The target is a phage tail assembly chaperone from an unclassified Psychrobacillus, possibly a single domain of it.

Target sequence: MNLLKKLLSTDLNVTKQVYIKRLDAVLTVKGITSSEFEEIQERATYYQGKGNKKTKKFEALQASHMTIAKCLIEPNLNNKEVLDAKSVEEGWQAVSKLFLPGEQELLETAIGECSGFVDGEVNTEEGVEEIKN

Starting minibinder: SRDREIARELIEEVRESGGDDEELREALREMLRDPRLSPAAREALESLLAMVEGRASGPVLDGDDPETAFRLARAGRRIYYRRAAR

Backbone model:
Amino acid sequence: MNLLKKLLSTDLNVTKQVYIKRLDAVLTVKGITSSEFEEIQERATYYQGKGNKKTKKFEALQASHMTIAKCLIEPNLNNKEVLDAKSVEEGWQAVSKLFLPGEQELLETAIGECSGFVDGEVNTEEGVEEIKN
Amino acid sequence: SRDREIARELIEEVRESGGDDEELREALREMLRDPRLSPAAREALESLLAMVEGRASGPVLDGDDPETAFRLARAGRRIYYRRAAR
């Protein structure tokens, strides 16, 4: 089988279900793509100062919430009903109004797994450090 | 890479410190003593320490490594809520 054809035909859509006890509900998340996170990173980066002395500031909390909102397939937080009910302009602004900190952690764990960012996996670089950078 | 290894260790320290800001601060300072850190890894760790210490500016997130960027955003959220829970 031609590897290039397999890569071109294979979907990047990995999903996971997350149970949230407080809601007695199962939510569905997908992984974040590189292009999606680049957009989030850009939107969460702010410049302060004037002229040639601008300083870049990355708002980590905003980026985290934008990632959760982008990857949450069910429910979709960019739904008009959600936006109206929480008086926000975009779904990421509703994340802290809908989910407890521990629930946000559960969602991000699943998103990381779907994205191929596997926690707890043995990494040869972490387990055996022989290479100088 | 060494930078990815450090980022993963940092994330685990944030997860395991349980909201004890002093323990998290000491872990970050210990990591910053490693002379093998790349400039980017050092800047990221210093920015996380700044957030834990309540200073205004967050990290300059450099980059072409989405996994590191994702992990730093997640660490920032964890730190934020730990400070809010005090």
């Amino acid at each position: 089988m031609n590897l290039l054809k397999k890569l071109l035909s294979t979907d990047l859509n990995v999903t996971k279900q997350v149970y949230i006890k407080r809601l007695d509900a199962v939510l569905t998340v997908k992984g974040i793509t590189s292009s999606e996170f680049e957009e989030i990173q850009e939107r969460a980066t702010y410049y302060q100062g004037k002229g040639n002395k601008k300083t870049k500031k990355f708002e980590a909390l905003q980026a985290s919430h934008m990632t959760i909102a982008k990857c949450l397939i069910e429910p979709n937080l960019n739904n008009k009903e959600v936006l109206d009910a929480k008086s926000v302009e975009e779904g990421w602004q509703a994340v802290s109004k809908l989910f407890l900190p521990g629930e946000q952690e559960l969602l991000e764990t699943a998103i990381g797994e779907c994205s191929g960012f596997v926690d707890g996996e043995v990494n040869t670089e972490e387990g055996v450090e022989e290479i100088k950078n | 890479s060494r930078d990815r290894e450090i980022a993963r260790e940092l994330i685990e320290e944030v997860r395991e410190s349980g909201g004890d800001d002093e323990e998290l601060r000491e872990a970050l300072r210990e990591m910053l003593r490693d002379p093998r850190l790349s400039p980017a890894a050092r800047e990221a760790l210093e920015s996380l320490l700044a957030m834990v210490e309540g200073r205004a500016s967050g990290p300059v997130l450099d980059g072409d490594d989405p996994e590191t960027a994702f992990r730093l955003a997640r660490a920032g959220r964890r730190i934020y809520y730990r400070r809010a829970a005090r």

Nothing here was measured: all structures and outcomes are computed predictions.

## Step 1: R2N

The binder's Arg2, in helix 1, has no lasting contact with the target. Swapping in R2N is predicted to leave a weaker binder. The variant cannot be placed on the target with confidence, and the contacts do not explain why. The starting design remains the incumbent, the best design so far.

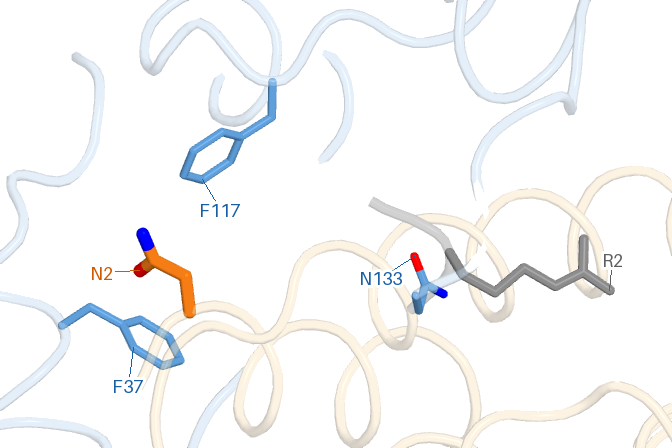
R2N laid onto the earlier pose, with the old side chain gray, the new one orange, and target Phe37, Phe117 and Asn133 blue. Throughout, dashed lines are the polar contacts of just the one model drawn; the text follows the consensus of the predictions, so the two can differ.

## Step 2: I6L

Ile6, also in binder helix 1, has no regular partner on the target either. With I6L in place, the target is predicted to be engaged worse than by the incumbent. No reliable binding arrangement emerges, although leucine only moves a branch in the side chain. No direct contact accounts for this, and the change is dropped.

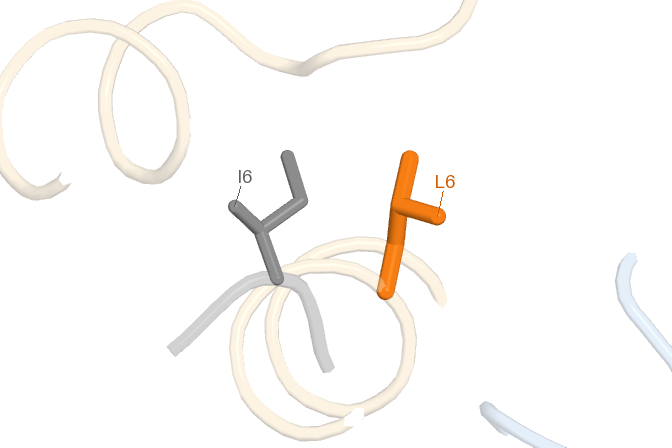
I6L laid onto the earlier pose, with no target residue near enough to draw.

## Step 3: E5K

This change reverses the charge of binder Glu5, another helix 1 residue without a steady target contact. The bottom line on E5K is poorer predicted binding. The binder's placement becomes uncertain, for no reason evident in the contacts, and Glu5 stays.

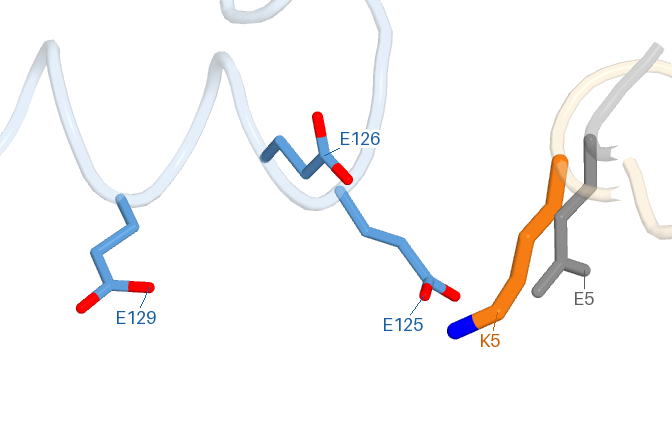
E5K with target Glu125, Glu126 and Glu129.

## Step 4: R77E

Arg77, in binder helix 4, lies against target Leu61, Ser64, Gln104 and Glu105, hydrogen-bonds to Ser64, and forms salt bridges with Glu105 and Glu108. Against the incumbent, the R77E variant loses on predicted affinity. It has no dependable pose, probably because a negative charge now faces the two glutamates that arginine paired with. Arg77 is retained.

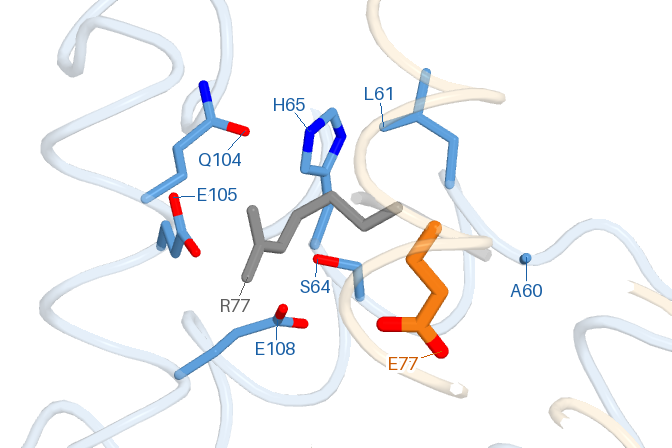
R77E with target Leu61, Ser64, Gln104, Glu105 and Glu108.

## Step 5: G58E, G63S and A73I

In a binder loop, Gly58 grazes target Lys57 and Phe58, and Gly63 grazes target Gln41. Binder Ala73, in helix 4, rests on target Phe58. Swapping in G58E, G63S and A73I is predicted to give a far stronger binder, and all three changes are carried forward.

Neither new loop residue holds a contact, but Ile73 reaches target Phe37, Phe58, Ala63 and Ser64. The pose shifts too: binder Glu5 now packs and forms a salt bridge with target Lys56, and binder Ile6 meets target Phe58. In exchange, the binder's Arg15 loses its salt bridge to target Glu105, its Phe70 leaves target Thr67, and its Arg77 loses the hydrogen bond to target Ser64. Isoleucine plausibly fills a largely nonpolar patch better than alanine, though the loop changes may share the credit.

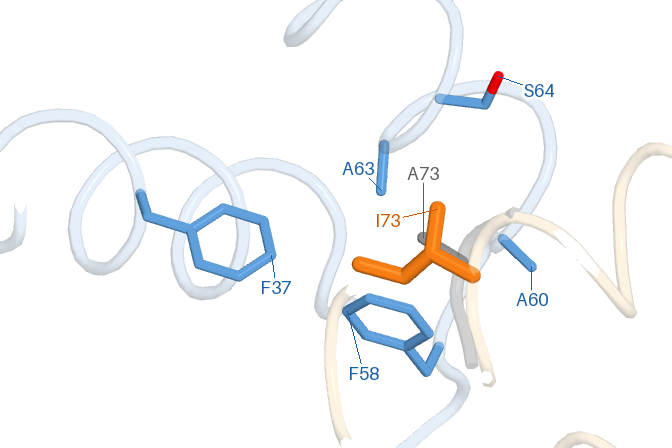
A73I with target Phe37, Phe58, Ala60, Ala63 and Ser64.

## Step 6: I73Y, R78K and Y80M

Along binder helix 4, Ile73 occupies that patch, Arg78 forms a salt bridge with target Glu105, and Tyr80 leans on target Leu61. With I73Y, R78K and Y80M in place, modelled engagement is far worse than the incumbent's, so the set is discarded. No trustworthy pose remains. Tyrosine may be too bulky for the space isoleucine fills, but its effect cannot be separated from the others.

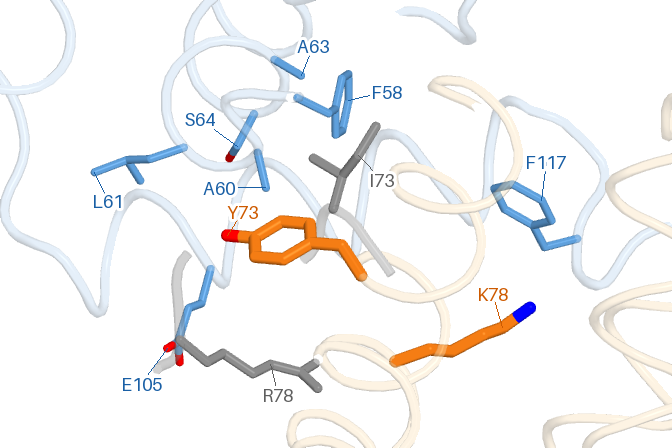
I73Y and R78K with target residues including Phe58, Ala63, Ser64 and Glu105.

## Step 7: P66N

Pro66, early in binder helix 4, sits against target Phe37 and Phe117. For P66N, the prediction is poorer binding, and proline stays. Asparagine keeps both contacts and even adds a hydrogen bond to target Ser34. That bond may not repay the cost of putting a polar amide beside two aromatic rings, or of losing proline's rigidity.

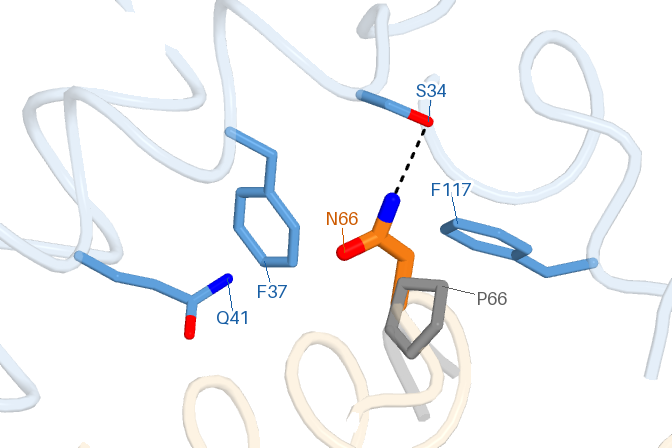
P66N with target Ser34, Phe37, Gln41 and Phe117.

## Step 8: A69V, R78Y and Y80V

In binder helix 4, Ala69 touches target Phe37, while Arg78 and Tyr80 meet target Glu105 and Leu61, respectively. The variant with A69V, R78Y and Y80V loses heavily to the incumbent on predicted affinity. Its position on the target is unresolved. Crowding at binder position 69, a missing charge at 78 and reduced packing at 80 are all possible causes.

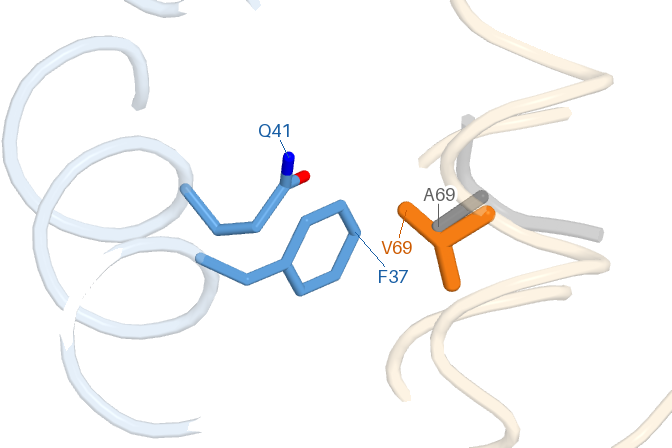
A69V with target Phe37 and Gln41.

## Step 9: E9Q, R71K and Y80Q

Binder Glu9, in helix 1, lies along target Lys56, Lys57 and Phe58. In helix 4, Arg71 brushes target Phe117 and Val118, and Tyr80 covers target Leu61. Swapping in E9Q, R71K and Y80Q is expected to leave a far weaker binder, so none is kept. The variant cannot be placed reliably. Losing the tyrosine ring could matter, but no change is tested alone here.

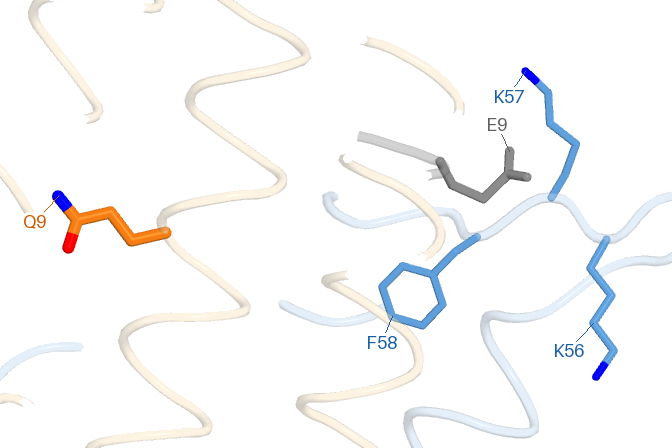
E9Q laid onto the earlier pose, with target Lys56, Lys57 and Phe58.

## Step 10: M31A

Met31, in binder helix 2, makes no persistent target contact. With M31A in place, the target is predicted to be engaged better, and this variant becomes the incumbent. Alanine makes no steady contact either, so the contacts leave the gain unexplained. A smaller side chain might let the binder's own helices settle differently.

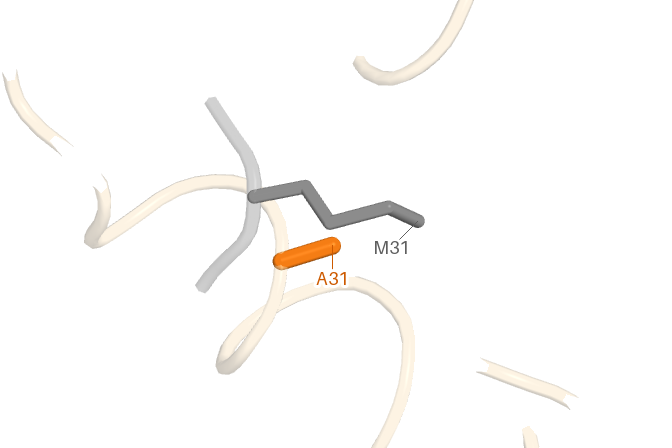
M31A, with no target residue close enough to show.

## Step 11: P66N

In the new incumbent, Pro66 still rests on target Phe37 and Phe117. The bottom line on P66N is again poorer predicted binding, and it is set aside. As before, asparagine keeps both aromatic neighbours and hydrogen-bonds to target Ser34. The repeat supports the inference that a rigid, nonpolar residue is worth more here than an extra polar contact.

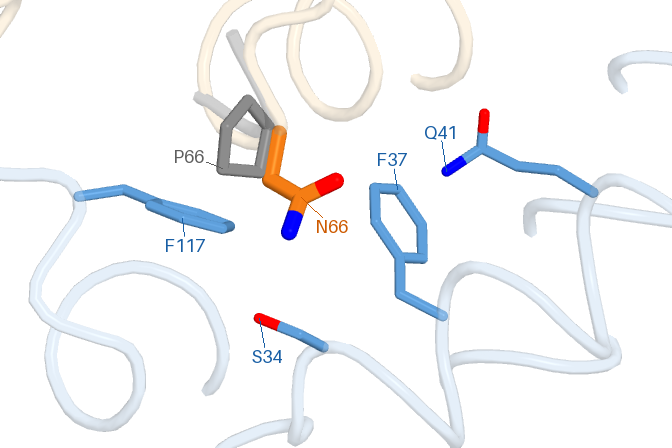
P66N beside target Ser34, Phe37, Gln41 and Phe117.

## Step 12: I6L

Since the pose shifted, binder Ile6 has been in contact with target Phe58. Against the incumbent, the I6L variant roughly ties on predicted affinity, and Ile6 stays. Leucine touches the same ring, suggesting that either side chain serves in this pose. The contrast with step 2 shows how a change's effect can depend on the surrounding design.

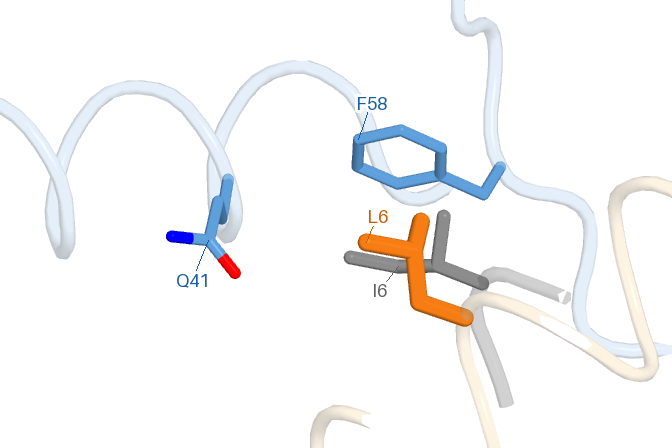
I6L with target Gln41 and Phe58.

## Step 13: R2N, P39K and E67Y

Binder Arg2 now forms a salt bridge with target Glu38. Pro39, in binder helix 3, skims target Asp119, and Glu67, in helix 4, lies against target Phe117. Swapping in R2N, P39K and E67Y is predicted to weaken binding greatly, and the incumbent stands. No convincing complex emerges. The lost charge, an altered helix 3 or the added aromatic bulk could each contribute.

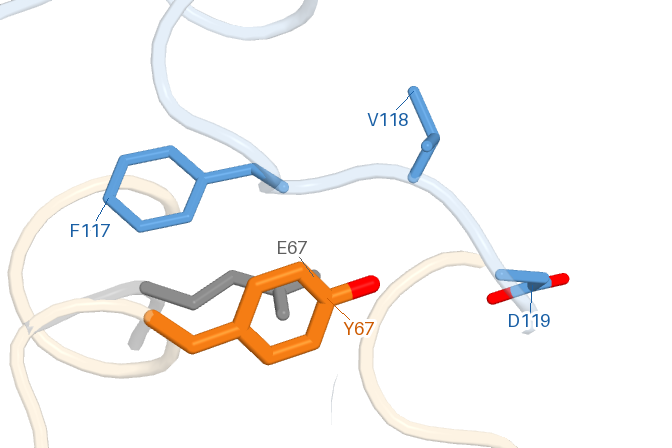
E67Y with target Phe117, Val118 and Asp119.

## Step 14: E9A, R36K and L37N

Binder Glu9 spans target Lys56 through Phe58. The binder's loop residue Arg36 forms a salt bridge with target Glu113, rests on Val118 and shares a backbone hydrogen bond with Asp119, which binder Leu37 just reaches. With E9A, R36K and L37N in place, predicted engagement is far worse, and the changes are dropped.

Ala9 keeps only target Phe58, Lys36 merely brushes arginine's three partners, and Asn37 has no steady contact. Thinning two contact regions at once is the likely cause. In this variant, keeping the positive charge at position 36 does not preserve the salt bridge.

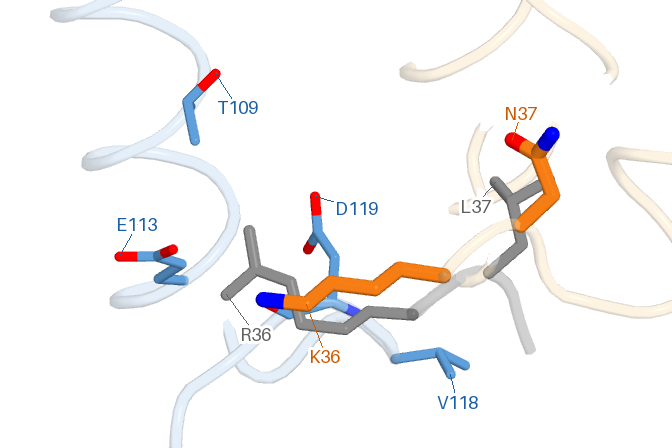
R36K and L37N with target Thr109, Glu113, Val118 and Asp119.

## Step 15: R71F

In the current incumbent, Arg71 of helix 4 hydrogen-bonds to the backbone of target Phe117. R71F comes out with far poorer predicted binding, so arginine stays. The variant has no well-defined placement. A phenyl ring cannot donate a hydrogen bond, which suggests that this site needs a polar partner for the backbone despite the aromatic side chain nearby.

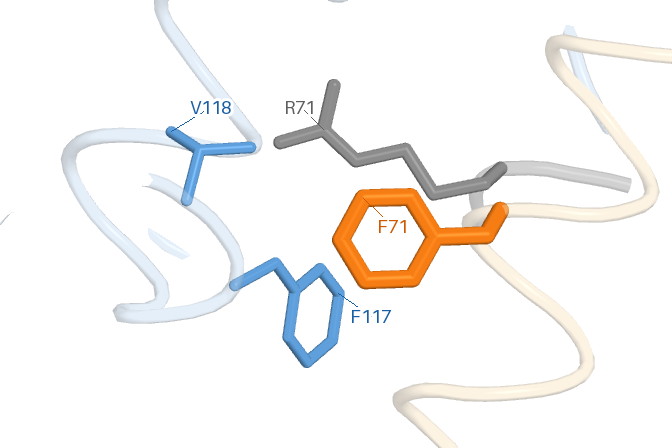
R71F with target Phe117 and Val118.

## Step 16: E9M

Binder Glu9 lies across target Lys56, Lys57 and Phe58 without forming a salt bridge to either lysine. The E9M variant wins on predicted affinity and becomes the incumbent. Methionine touches the same three residues. Its flexible, nonpolar chain probably suits the aromatic ring and the lysines' hydrocarbon stems, and avoids partly burying a charge.

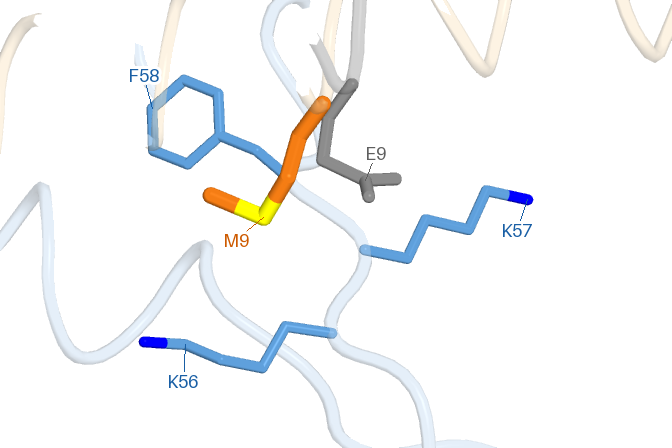
E9M with target Lys56, Lys57 and Phe58.

## Step 17: M9E, I73A and R74E

Binder Met9 and Ile73 cover their respective patches around target Phe58. Arg74, in binder helix 4, forms salt bridges with target Glu105 and Glu108, packs against the latter, and hydrogen-bonds to Thr109 and the Glu105 backbone. Swapping in M9E, I73A and R74E is predicted to leave a far weaker binder, and none is adopted. The pose becomes uncertain. Less nonpolar packing and repulsion from the target's glutamates are both plausible causes, in unknown proportions.

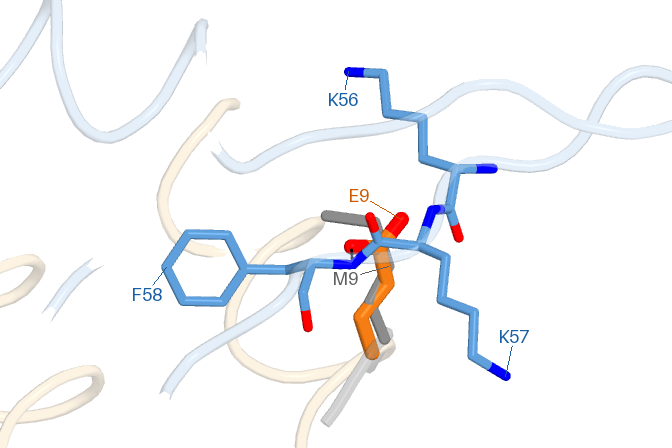
M9E with target Lys56, Lys57 and Phe58.

## Step 18: R36P, F70W and G76P

The binder's Arg36 holds target Glu113, Val118 and Asp119. In binder helix 4, Phe70 nestles among target Phe37, Glu108, Ile111, Gly112 and Phe117, and Gly76 lightly touches target Ala60. With R36P, F70W and G76P in place, modelled engagement is far worse, and the incumbent is unchanged. No credible pose is found. Proline at 36 removes a charge, tryptophan may overfill the pocket, and proline at 76 probably distorts the helix, so no single cause can be named.

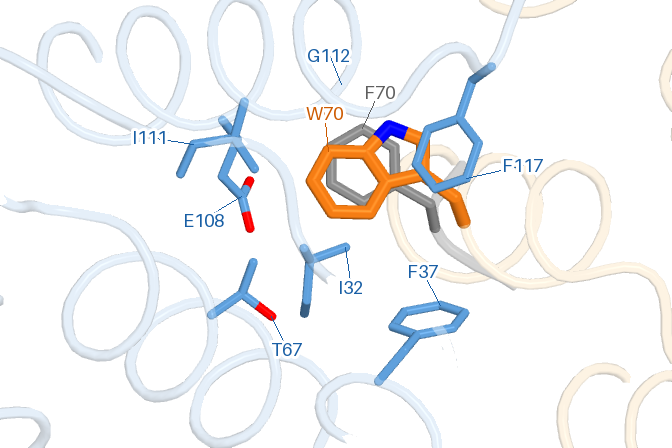
F70W with target residues including Phe37, Glu108, Ile111, Gly112 and Phe117.

## Step 19: I6L

Binder Ile6 now touches target Gln41 as well as Phe58. The bottom line on I6L is essentially unaffected predicted binding, and Ile6 stays. Leucine keeps only the Phe58 contact, while binder Arg78 gains packing against target Glu105. These differences may be minor or may offset each other.

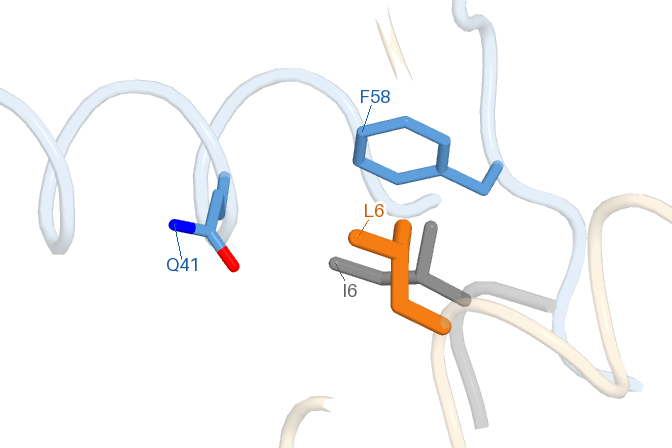
I6L beside target Gln41 and Phe58.

## What the predictions favor

The best design is the incumbent from step 16, carrying E9M, M31A, G58E, G63S and A73I. It is predicted to bind far better than the starting design, and its interface is modelled with confidence.

Final sequence: SRDREIARMLIEEVRESGGDDEELREALREALRDPRLSPAAREALESLLAMVEGRASEPVLDSDDPETAFRLIRAGRRIYYRRAAR

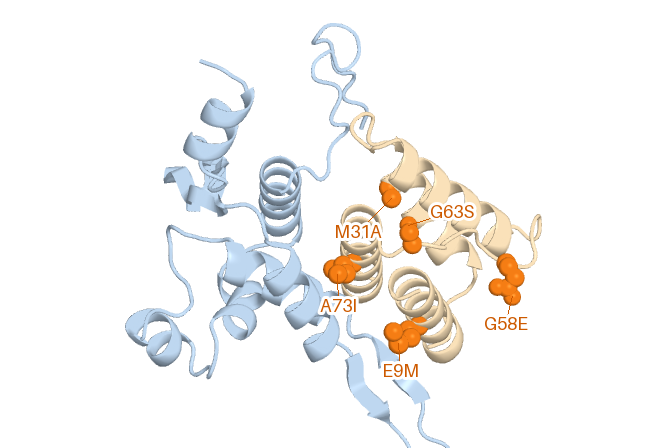
The whole final complex, with the target pale blue, the binder pale orange, and side chains that differ from the start as orange spheres.

The predictions favor a binder whose helix 4 offers two kinds of chemistry. Nonpolar Pro66, Ala69, Phe70 and Ile73 cover the surface around target Phe37, Phe58 and Phe117, with a medium-sized aliphatic residue apparently suiting position 73. Positively charged Arg74, Arg77 and Arg78 face target Glu105 and Glu108. Farther along, binder Tyr80 and Tyr81 rest on target Leu61, and Tyr81, which is never varied, also hydrogen-bonds to target His65 and Gln104.

On binder helix 1, the predictions favor isoleucine or leucine at 6 and methionine at 9 against target Phe58, while Glu5 and Glu13 pair with target Lys56 and Lys57. Near the target's Phe117 to Asp119 loop, they favor keeping binder Arg71 as a hydrogen-bond donor and probably Arg36 for its salt bridge and packing. Alanine at binder position 31 helps without a steady contact.

The clearest things to avoid, each predicted to weaken binding as a single change, are glutamate at binder position 77, phenylalanine at 71 and asparagine at 66. Extra bulk at 69, 70 or 73, an acid at 74, proline at 76 and replacements for Arg36, Arg78 or Tyr80 also look unfavorable, though that evidence comes only from combined changes.